# Side-chain requirements of a minibinder for an Rrf2 regulator

The target is an Rrf2-family transcriptional regulator from Alicyclobacillus, possibly represented here by a single domain.

Target sequence: MRLSTRVRYGMQAMLALALRSGPEPMSVKEIAERQDLPEHYLEQLITPLRRAGLVQSARGAQGGYVLARPAREITLLEVVQALDGPLELESCDCPPSSPHASGFCLEHALWLKLKRVIDDFLEGETLDDLREEAVNAAALHAPVYDI

Starting sequence of the 80-residue minibinder: PSLEERKAAAEERIEELVAFMRENPISENSREASEEIRDFWDEFGDLLSEEFLDALERRLRELLEFFRELKRRAEEAARQ

Structure prediction before any mutation:
């Protein structure tokens, strides 16, 4: 299992929607421009994000997309799962549920513990947490310009 | 690389992952699971194969790179 470029691009798209001010929807083209993403790739991500209940179409003259739920209610795990499915770390040859395969599979047990740590982190962090950290980091590192 | 070097590299990645998780908002479940990984490593780390240690180090490095890249891109987007 890998957290993929597809997942990162999807998270960037979701972040664009979370960063926008005001109620206006964003078109795929605008999202792609703001996040420096390939527009055609982003179009392919919209369908699974909509199916997962993370974005919705806005009806109106211009169309576009909005978050389907408040950013504080959208976990990063939901975005990962919508785009790549359940997290799967590498496993050994033994079945995950075997109580007696060669006694004990230490390597599989460690992968399961790592998966739990990562899943819990992603479930505990929301899109709003990502947005807030990004805004704070940008403010902390913003250049100060004199004219 | 020797077995000891592979163990040290994999251990370093585990410690980096745990540190990354502690610096960010996390649930109590994630903290508990991190402690279980450290306990497991202390008890059983010497029994893990060289092939597994290499795969573990590589996978954890890739995960850390993903999160660091995501955070960097998020900061860039917020600056716009």
């Amino acid at each position: 299992m890998r957290l993929s470029t597809r997942v990162r691009y999807g998270m960037q798209a979701m972040l664009a929607l979370a960063l926008r001010s005001g109620p206006e929807p964003m078109s795929v083209k605008e999202i792609a421009e703001r996040q420096d993403l390939p527009e055609h790739y982003l179009e392919q991500l919209i369908t699974p994000l909509r199916r997962a209940g993370l974005v919705q179409s806005a009806r109106g003259a211009q169309g576009g997309y909005v978050l389907a739920r408040p950013a504080r209610e959208i976990t990063l795990l939901e975005v990962v799962q919508a785009l790549d499915g359940p997290l799967e770390l590498e496993s050994c040859d033994c079945p995950p549920s075997s109580p007696h395969a060669s006694g004990f599979c230490l390597e599989h047990a460690l992968w399961l513990k790592l998966k739990r740590v990562i899943d819990d982190f992603l479930e505990g962090e929301t899109l709003d947490d990502l947005r807030e950290e990004a805004v704070n980091a940008a403010a902390l590192h913003a250049p100060v310009y004199d004219i | 690389p020797s077995l000891e070097e592979r163990k040290a590299a994999a251990e370093e990645r585990i410690e980096e992952l745990v540190a990354f998780m502690r610096e960010n908002p996390i649930s109590e479940n994630s903290r508990e699971a991190s402690e279980e990984i450290r306990d497991f490593w202390d008890e059983f780390g010497d029994l893990l194969s060289e092939e597994f240690l290499d795969a573990l180090e590589r996978r954890l490095r890739e995960l850390l790179e993903f999160f660091r890249e995501l955070k960097r891109r998020a900061e860039e987007a917020a600056r716009q």

The largely helical site combines a hydrophobic stretch of the target (L106, L110, W111, L114, V117, I118, F121) with N-terminal residues (L3, R8, M11) and a patch around A134. Initially, helices 1 and 2 of the binder lie against the hydrophobic stretch, while helix 3 runs from W111 past the N-terminal residues to H141.

All structures and outcomes here come from prediction of the interface, and none from experiment. Each mutant is built on and compared with the best design so far, called the reference. Edited positions always belong to the binder.

## 1. F66->N and A77->S

Together, F66->N and A77->S are predicted to be tolerated. In helix 3, F66 packs against target L3, V7, R8 and M11. Asparagine gives up V7 and M11 but hydrogen-bonds to R8 and the L3 backbone, while S77 turns a marginal contact into a hydrogen bond with target Q35. These polar bonds may offset the lost packing. The starting design remains the reference.

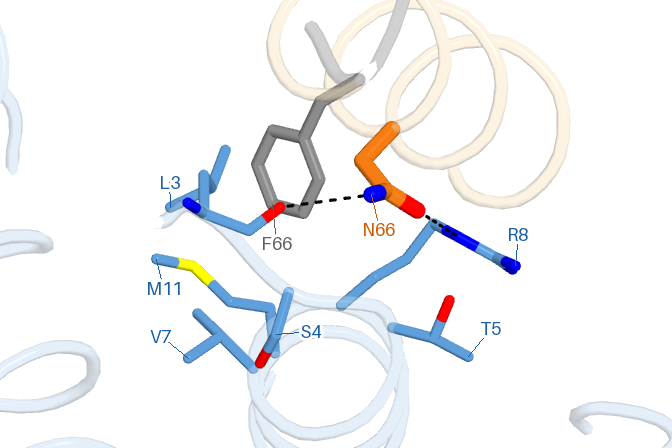
F66->N beside target L3, V7, R8 and M11, with the old side chain gray, the new one orange and target residues blue. Throughout, dashed lines are the polar contacts of just the one model drawn; only those that persist from model to model count as bonds in the text.

## 2. A74->I

A74->I is predicted to be strongly damaging and is dropped. The helix 3 alanine only grazes target L15, L130 and A134, whereas isoleucine packs against them. Elsewhere, however, binder M21, N24 and L63 lose target V117, F121 and L3, respectively. In this pose, the extra bulk may prevent the rest of the binder from seating properly.

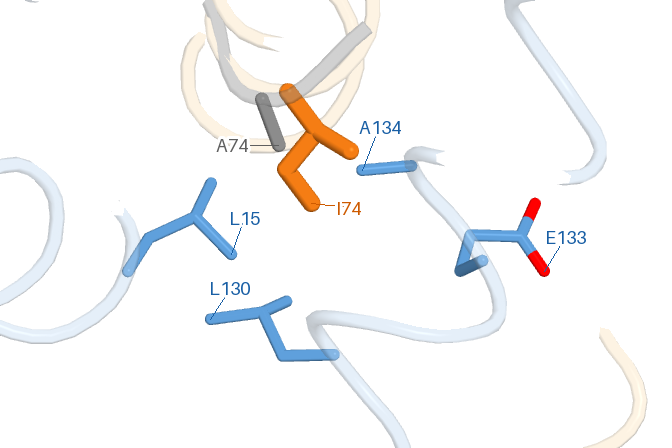
A74->I with target L15, L130, E133 and A134.

## 3. A74->R

For A74->R, the predicted effect is severely damaging. Arginine leaves the alanine's nonpolar surroundings for a salt bridge with target E125, and the pose shifts, sacrificing the same distant contacts as isoleucine. The long, charged side chain probably cannot fit where alanine sits. The reference stands.

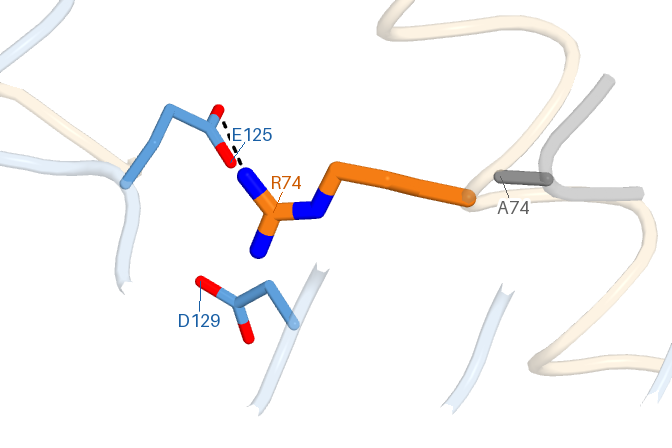
A74->R with target E125 and D129, the old binder overlaid on the new pose.

## 4. L48->A and F66->M

The mutant carrying L48->A and F66->M is predicted to have a highly damaging effect and is discarded. L48, in the loop before helix 3, packs on target L106 and E107, but alanine scarcely reaches L106. Methionine keeps only target L3 among the partners of F66 and, unlike asparagine, adds no hydrogen bonds. Thinner packing at either position could be responsible.

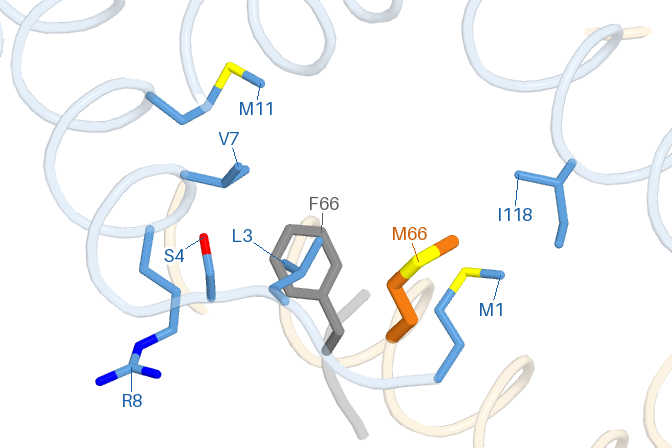
F66->M with target L3, V7, R8 and M11.

## 5. F52->A

F52->A is predicted to be very damaging. Early in helix 3, the phenyl ring lies against target E107, L110 and W111, of which alanine retains only E107. Binder L48 picks up L110, but apparently cannot replace the ring's broad hydrophobic surface. F52 stays.

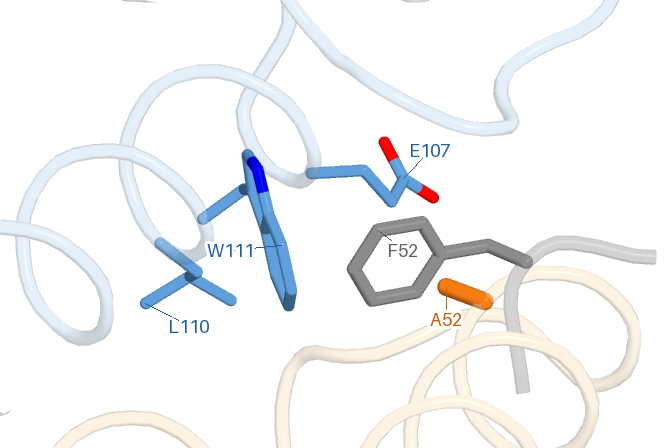
F52->A with target E107, L110 and W111.

## 6. M21->L and A74->S

Pairing M21->L with A74->S is predicted to be damaging. The flexible helix 1 methionine reaches target V117, I118 and F121, while branched leucine touches only F121. Serine contacts target L130, bringing a hydroxyl into nonpolar surroundings. Either edit could carry the cost, and neither is kept.

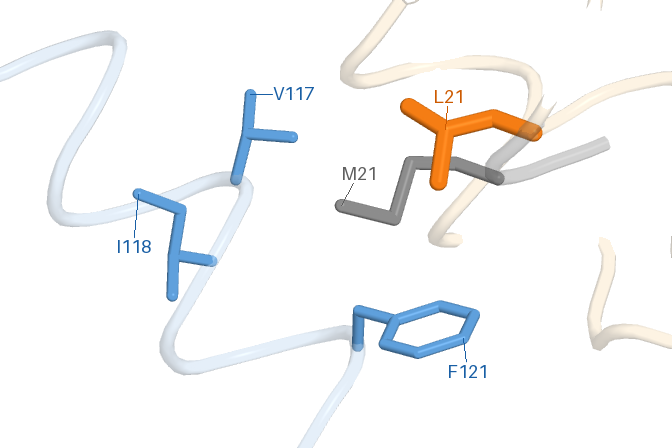
M21->L with target V117, I118 and F121.

## 7. A19->Q and R22->I

A19->Q with R22->I is predicted to be advantageous, and this mutant becomes the reference. Neither helix 1 position touches the target consistently, before or after editing. The gains lie elsewhere, with binder S30 meeting target F121 and binder S34 meeting V117. An indirect effect on helix packing is possible, but the contacts do not explain the result or single out one edit.

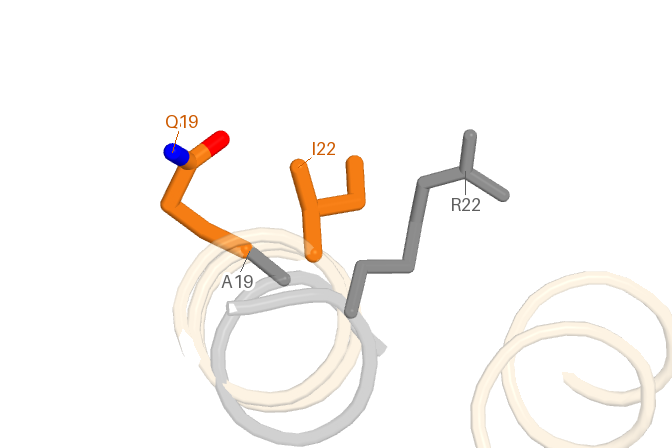
A19->Q and R22->I, with no target residue close enough to draw.

## 8. A74->L

Prediction marks A74->L as strongly damaging, so alanine is retained. Leucine packs on target M11 and L130, but binder F67 loses target L3 and L122, and binder E75 loses A137. As with isoleucine, a larger side chain seems to gain local contact by disturbing other parts of the interface.

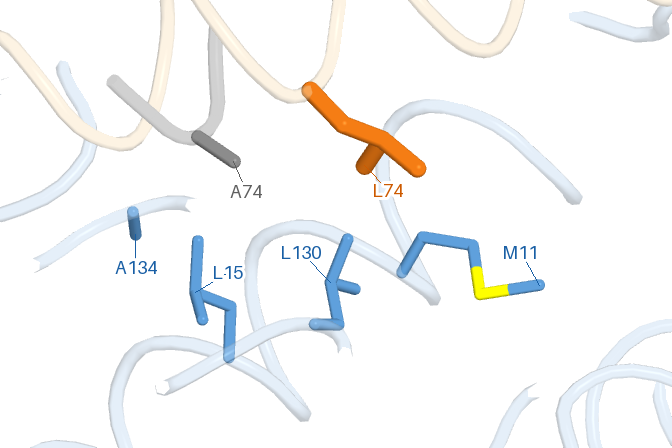
A74->L with target M11, L15, L130 and A134.

## 9. A78->R

A78->R is predicted to be severely damaging and is not adopted. Near the end of helix 3, alanine rests on target A134 and V135. Arginine keeps only V135 and forms no salt bridge, while binder S30 and S34 lose contact with the target. A methyl group probably suits this close, nonpolar approach better than a long, charged chain.

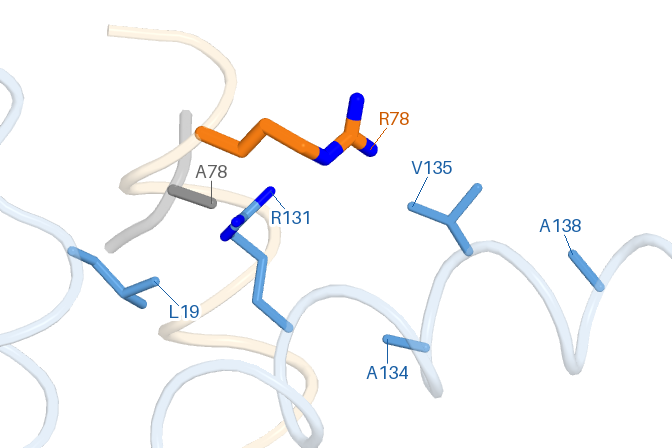
A78->R with target A134, V135 and A138.

## 10. L48->H

The predicted effect of L48->H is damaging, leaving the reference unchanged. Both loop side chains pack on target L106, although the mutant loses the contacts of binder S34 with target V117 and binder I37 with L110. The polar imidazole may be a poorer partner for L106 than leucine is.

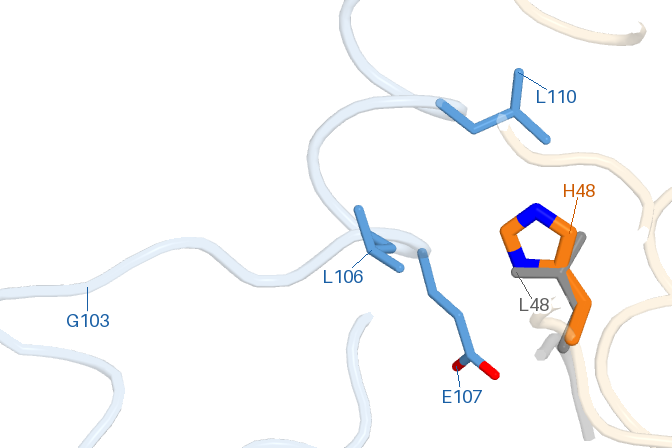
L48->H with target L106, E107 and L110.

## 11. I37->Q and F52->M

Combining I37->Q and F52->M is predicted to be highly damaging. In the reference, I37 of helix 2 packs on target L110, K113, L114 and V117, and F52 covers E107, L110 and W111. The mutant cannot be placed reliably, so its contacts are unknown. Adding polarity and removing a ring on the same hydrophobic stretch may both contribute. Both edits are dropped.

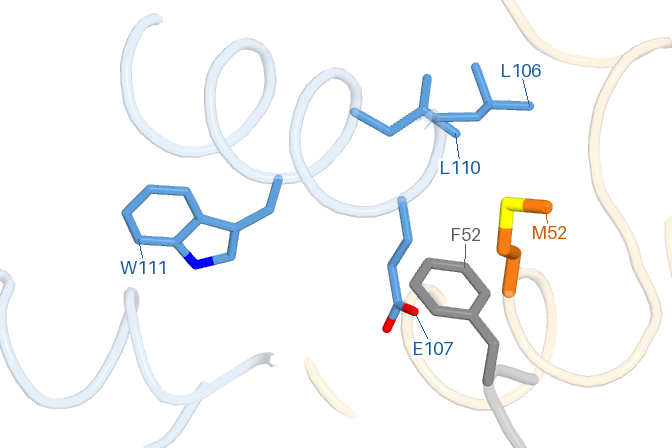
F52->M with target L106, E107, L110 and W111.

## 12. N29->R

N29->R is predicted to be tolerated. This loop residue already touches target D120, and arginine adds a salt bridge to it. The charge pair brings no clear benefit, perhaps because water competes for it or because fixing a flexible side chain has a cost. The reference keeps N29.

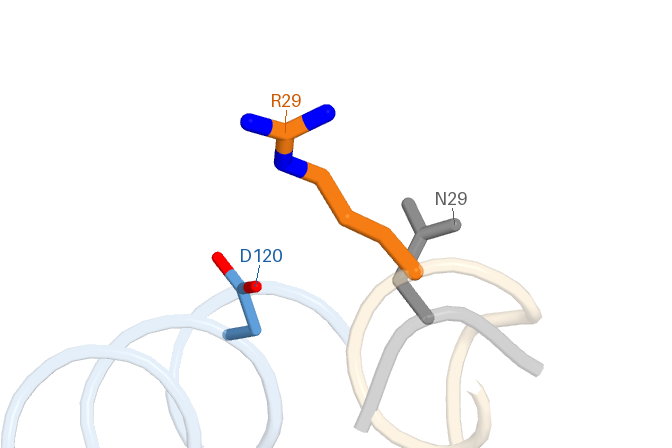
N29->R with target D120.

## 13. L63->I

L63->I is predicted to be neutral and is not carried forward. In the middle of helix 3, leucine contacts target L3 and I118, whereas isoleucine contacts L114 and I118. Trading one hydrophobic partner for another suggests that this spot accepts either shape.

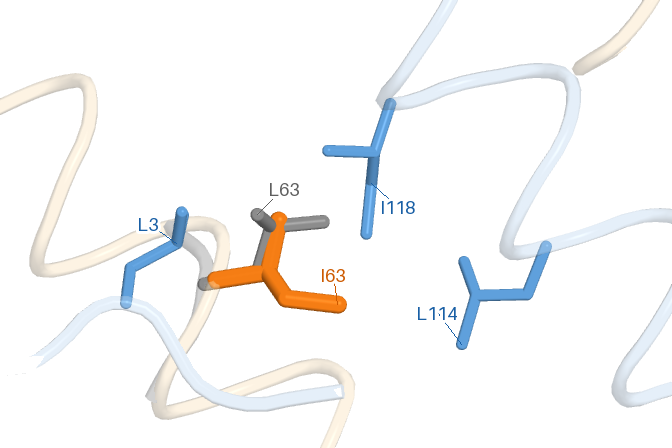
L63->I with target L3, L114 and I118.

## 14. E75->R

The charge reversal E75->R is predicted to be advantageous and gives a new reference. Late in helix 3, arginine keeps the glutamate's packing on target A137, A138 and H141 but loses its hydrogen bond to H141. The pose shifts: in helix 1, binder K7 gains target L106, and binder E11 and I14 gain L110, while binder F20 and M21 leave F121. The benefit may come from this rearrangement, although the local contacts do not show why arginine prompts it.

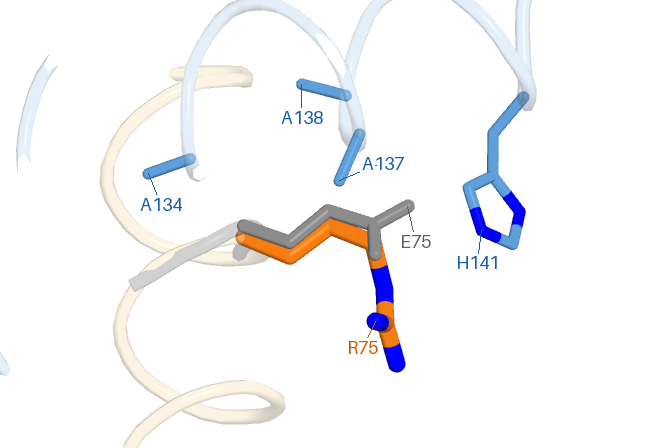
E75->R with target A134, A137, A138 and H141.

## 15. I14->V and A74->V

Jointly, I14->V and A74->V are predicted to be tolerated. In helix 1, V14 preserves the isoleucine's packing on target L110, K113 and L114. V74 packs on target L15, L130, E133 and A134, where alanine makes little contact, while binder A78 loses V135. Valine may be small enough to fit, but the shifted pose and second edit complicate comparison with earlier mutants at 74. The reference is unchanged.

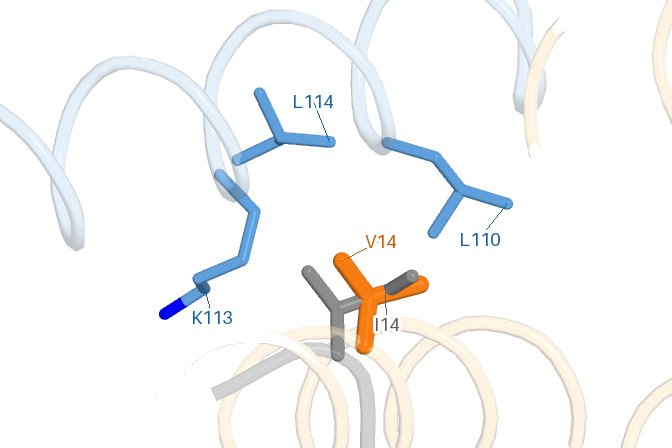
I14->V with target L110, K113 and L114.

## 16. K7->Q and E15->G

K7->Q with E15->G, both in helix 1, is predicted to be neutral. Glutamine keeps the lysine's contact with target L106 and adds F104. Glycine removes a salt bridge to target K113 and most of the packing on K113 and V117. Either these contacts matter little or gains elsewhere compensate. Neither edit is retained.

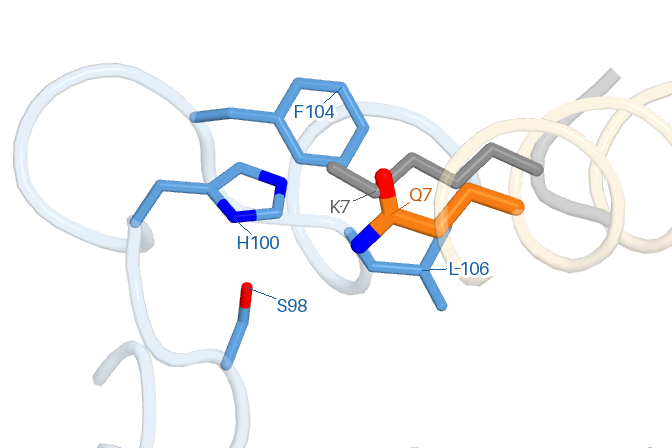
K7->Q with target H100, F104 and L106.

## The resulting design

The best design is mutant 14, carrying A19->Q, R22->I and E75->R. Its interface is confidently modelled and predicted to improve on the start. Helix 1 now covers much of the hydrophobic stretch formerly held by helix 2, and binder I22 reaches target F121.

Final sequence: PSLEERKAAAEERIEELVQFMIENPISENSREASEEIRDFWDEFGDLLSEEFLDALERRLRELLEFFRELKRRAREAARQ

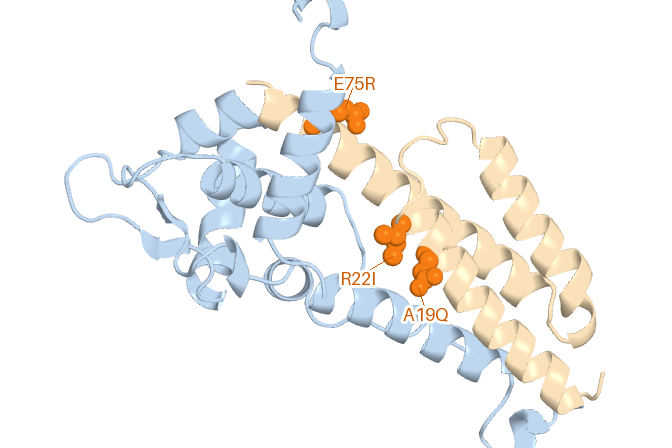
The final complex, with the target pale blue, the binder pale orange and side chains that differ from the start as orange spheres.

## What the predictions favor

The predictions favor hydrophobic coverage of the target from L106 to F121. The clearest requirements are a large nonpolar side chain, here phenylalanine, at binder position 52 against target L110 and W111, and leucine rather than histidine at 48. Binder I14, V18, I22, L63 and F67 extend this surface, with isoleucine tolerated at 63 and, in a paired edit, valine at 14. Binder F66 covers the target's N-terminal residues, although a hydrogen-bonding asparagine is tolerated alongside A77->S.

Near target L130, A134 and V135, the models prefer small side chains: alanine at binder positions 74 and 78, or possibly valine at 74 in the final pose. Arginine is favored over glutamate at 75, and the pair Q19 and I22 over the original residues, both apparently through indirect effects.

The edits to avoid are isoleucine, leucine or arginine at 74, arginine at 78, and loss of nonpolar bulk at 52. An added salt bridge or extra local packing is not by itself predicted to improve binding.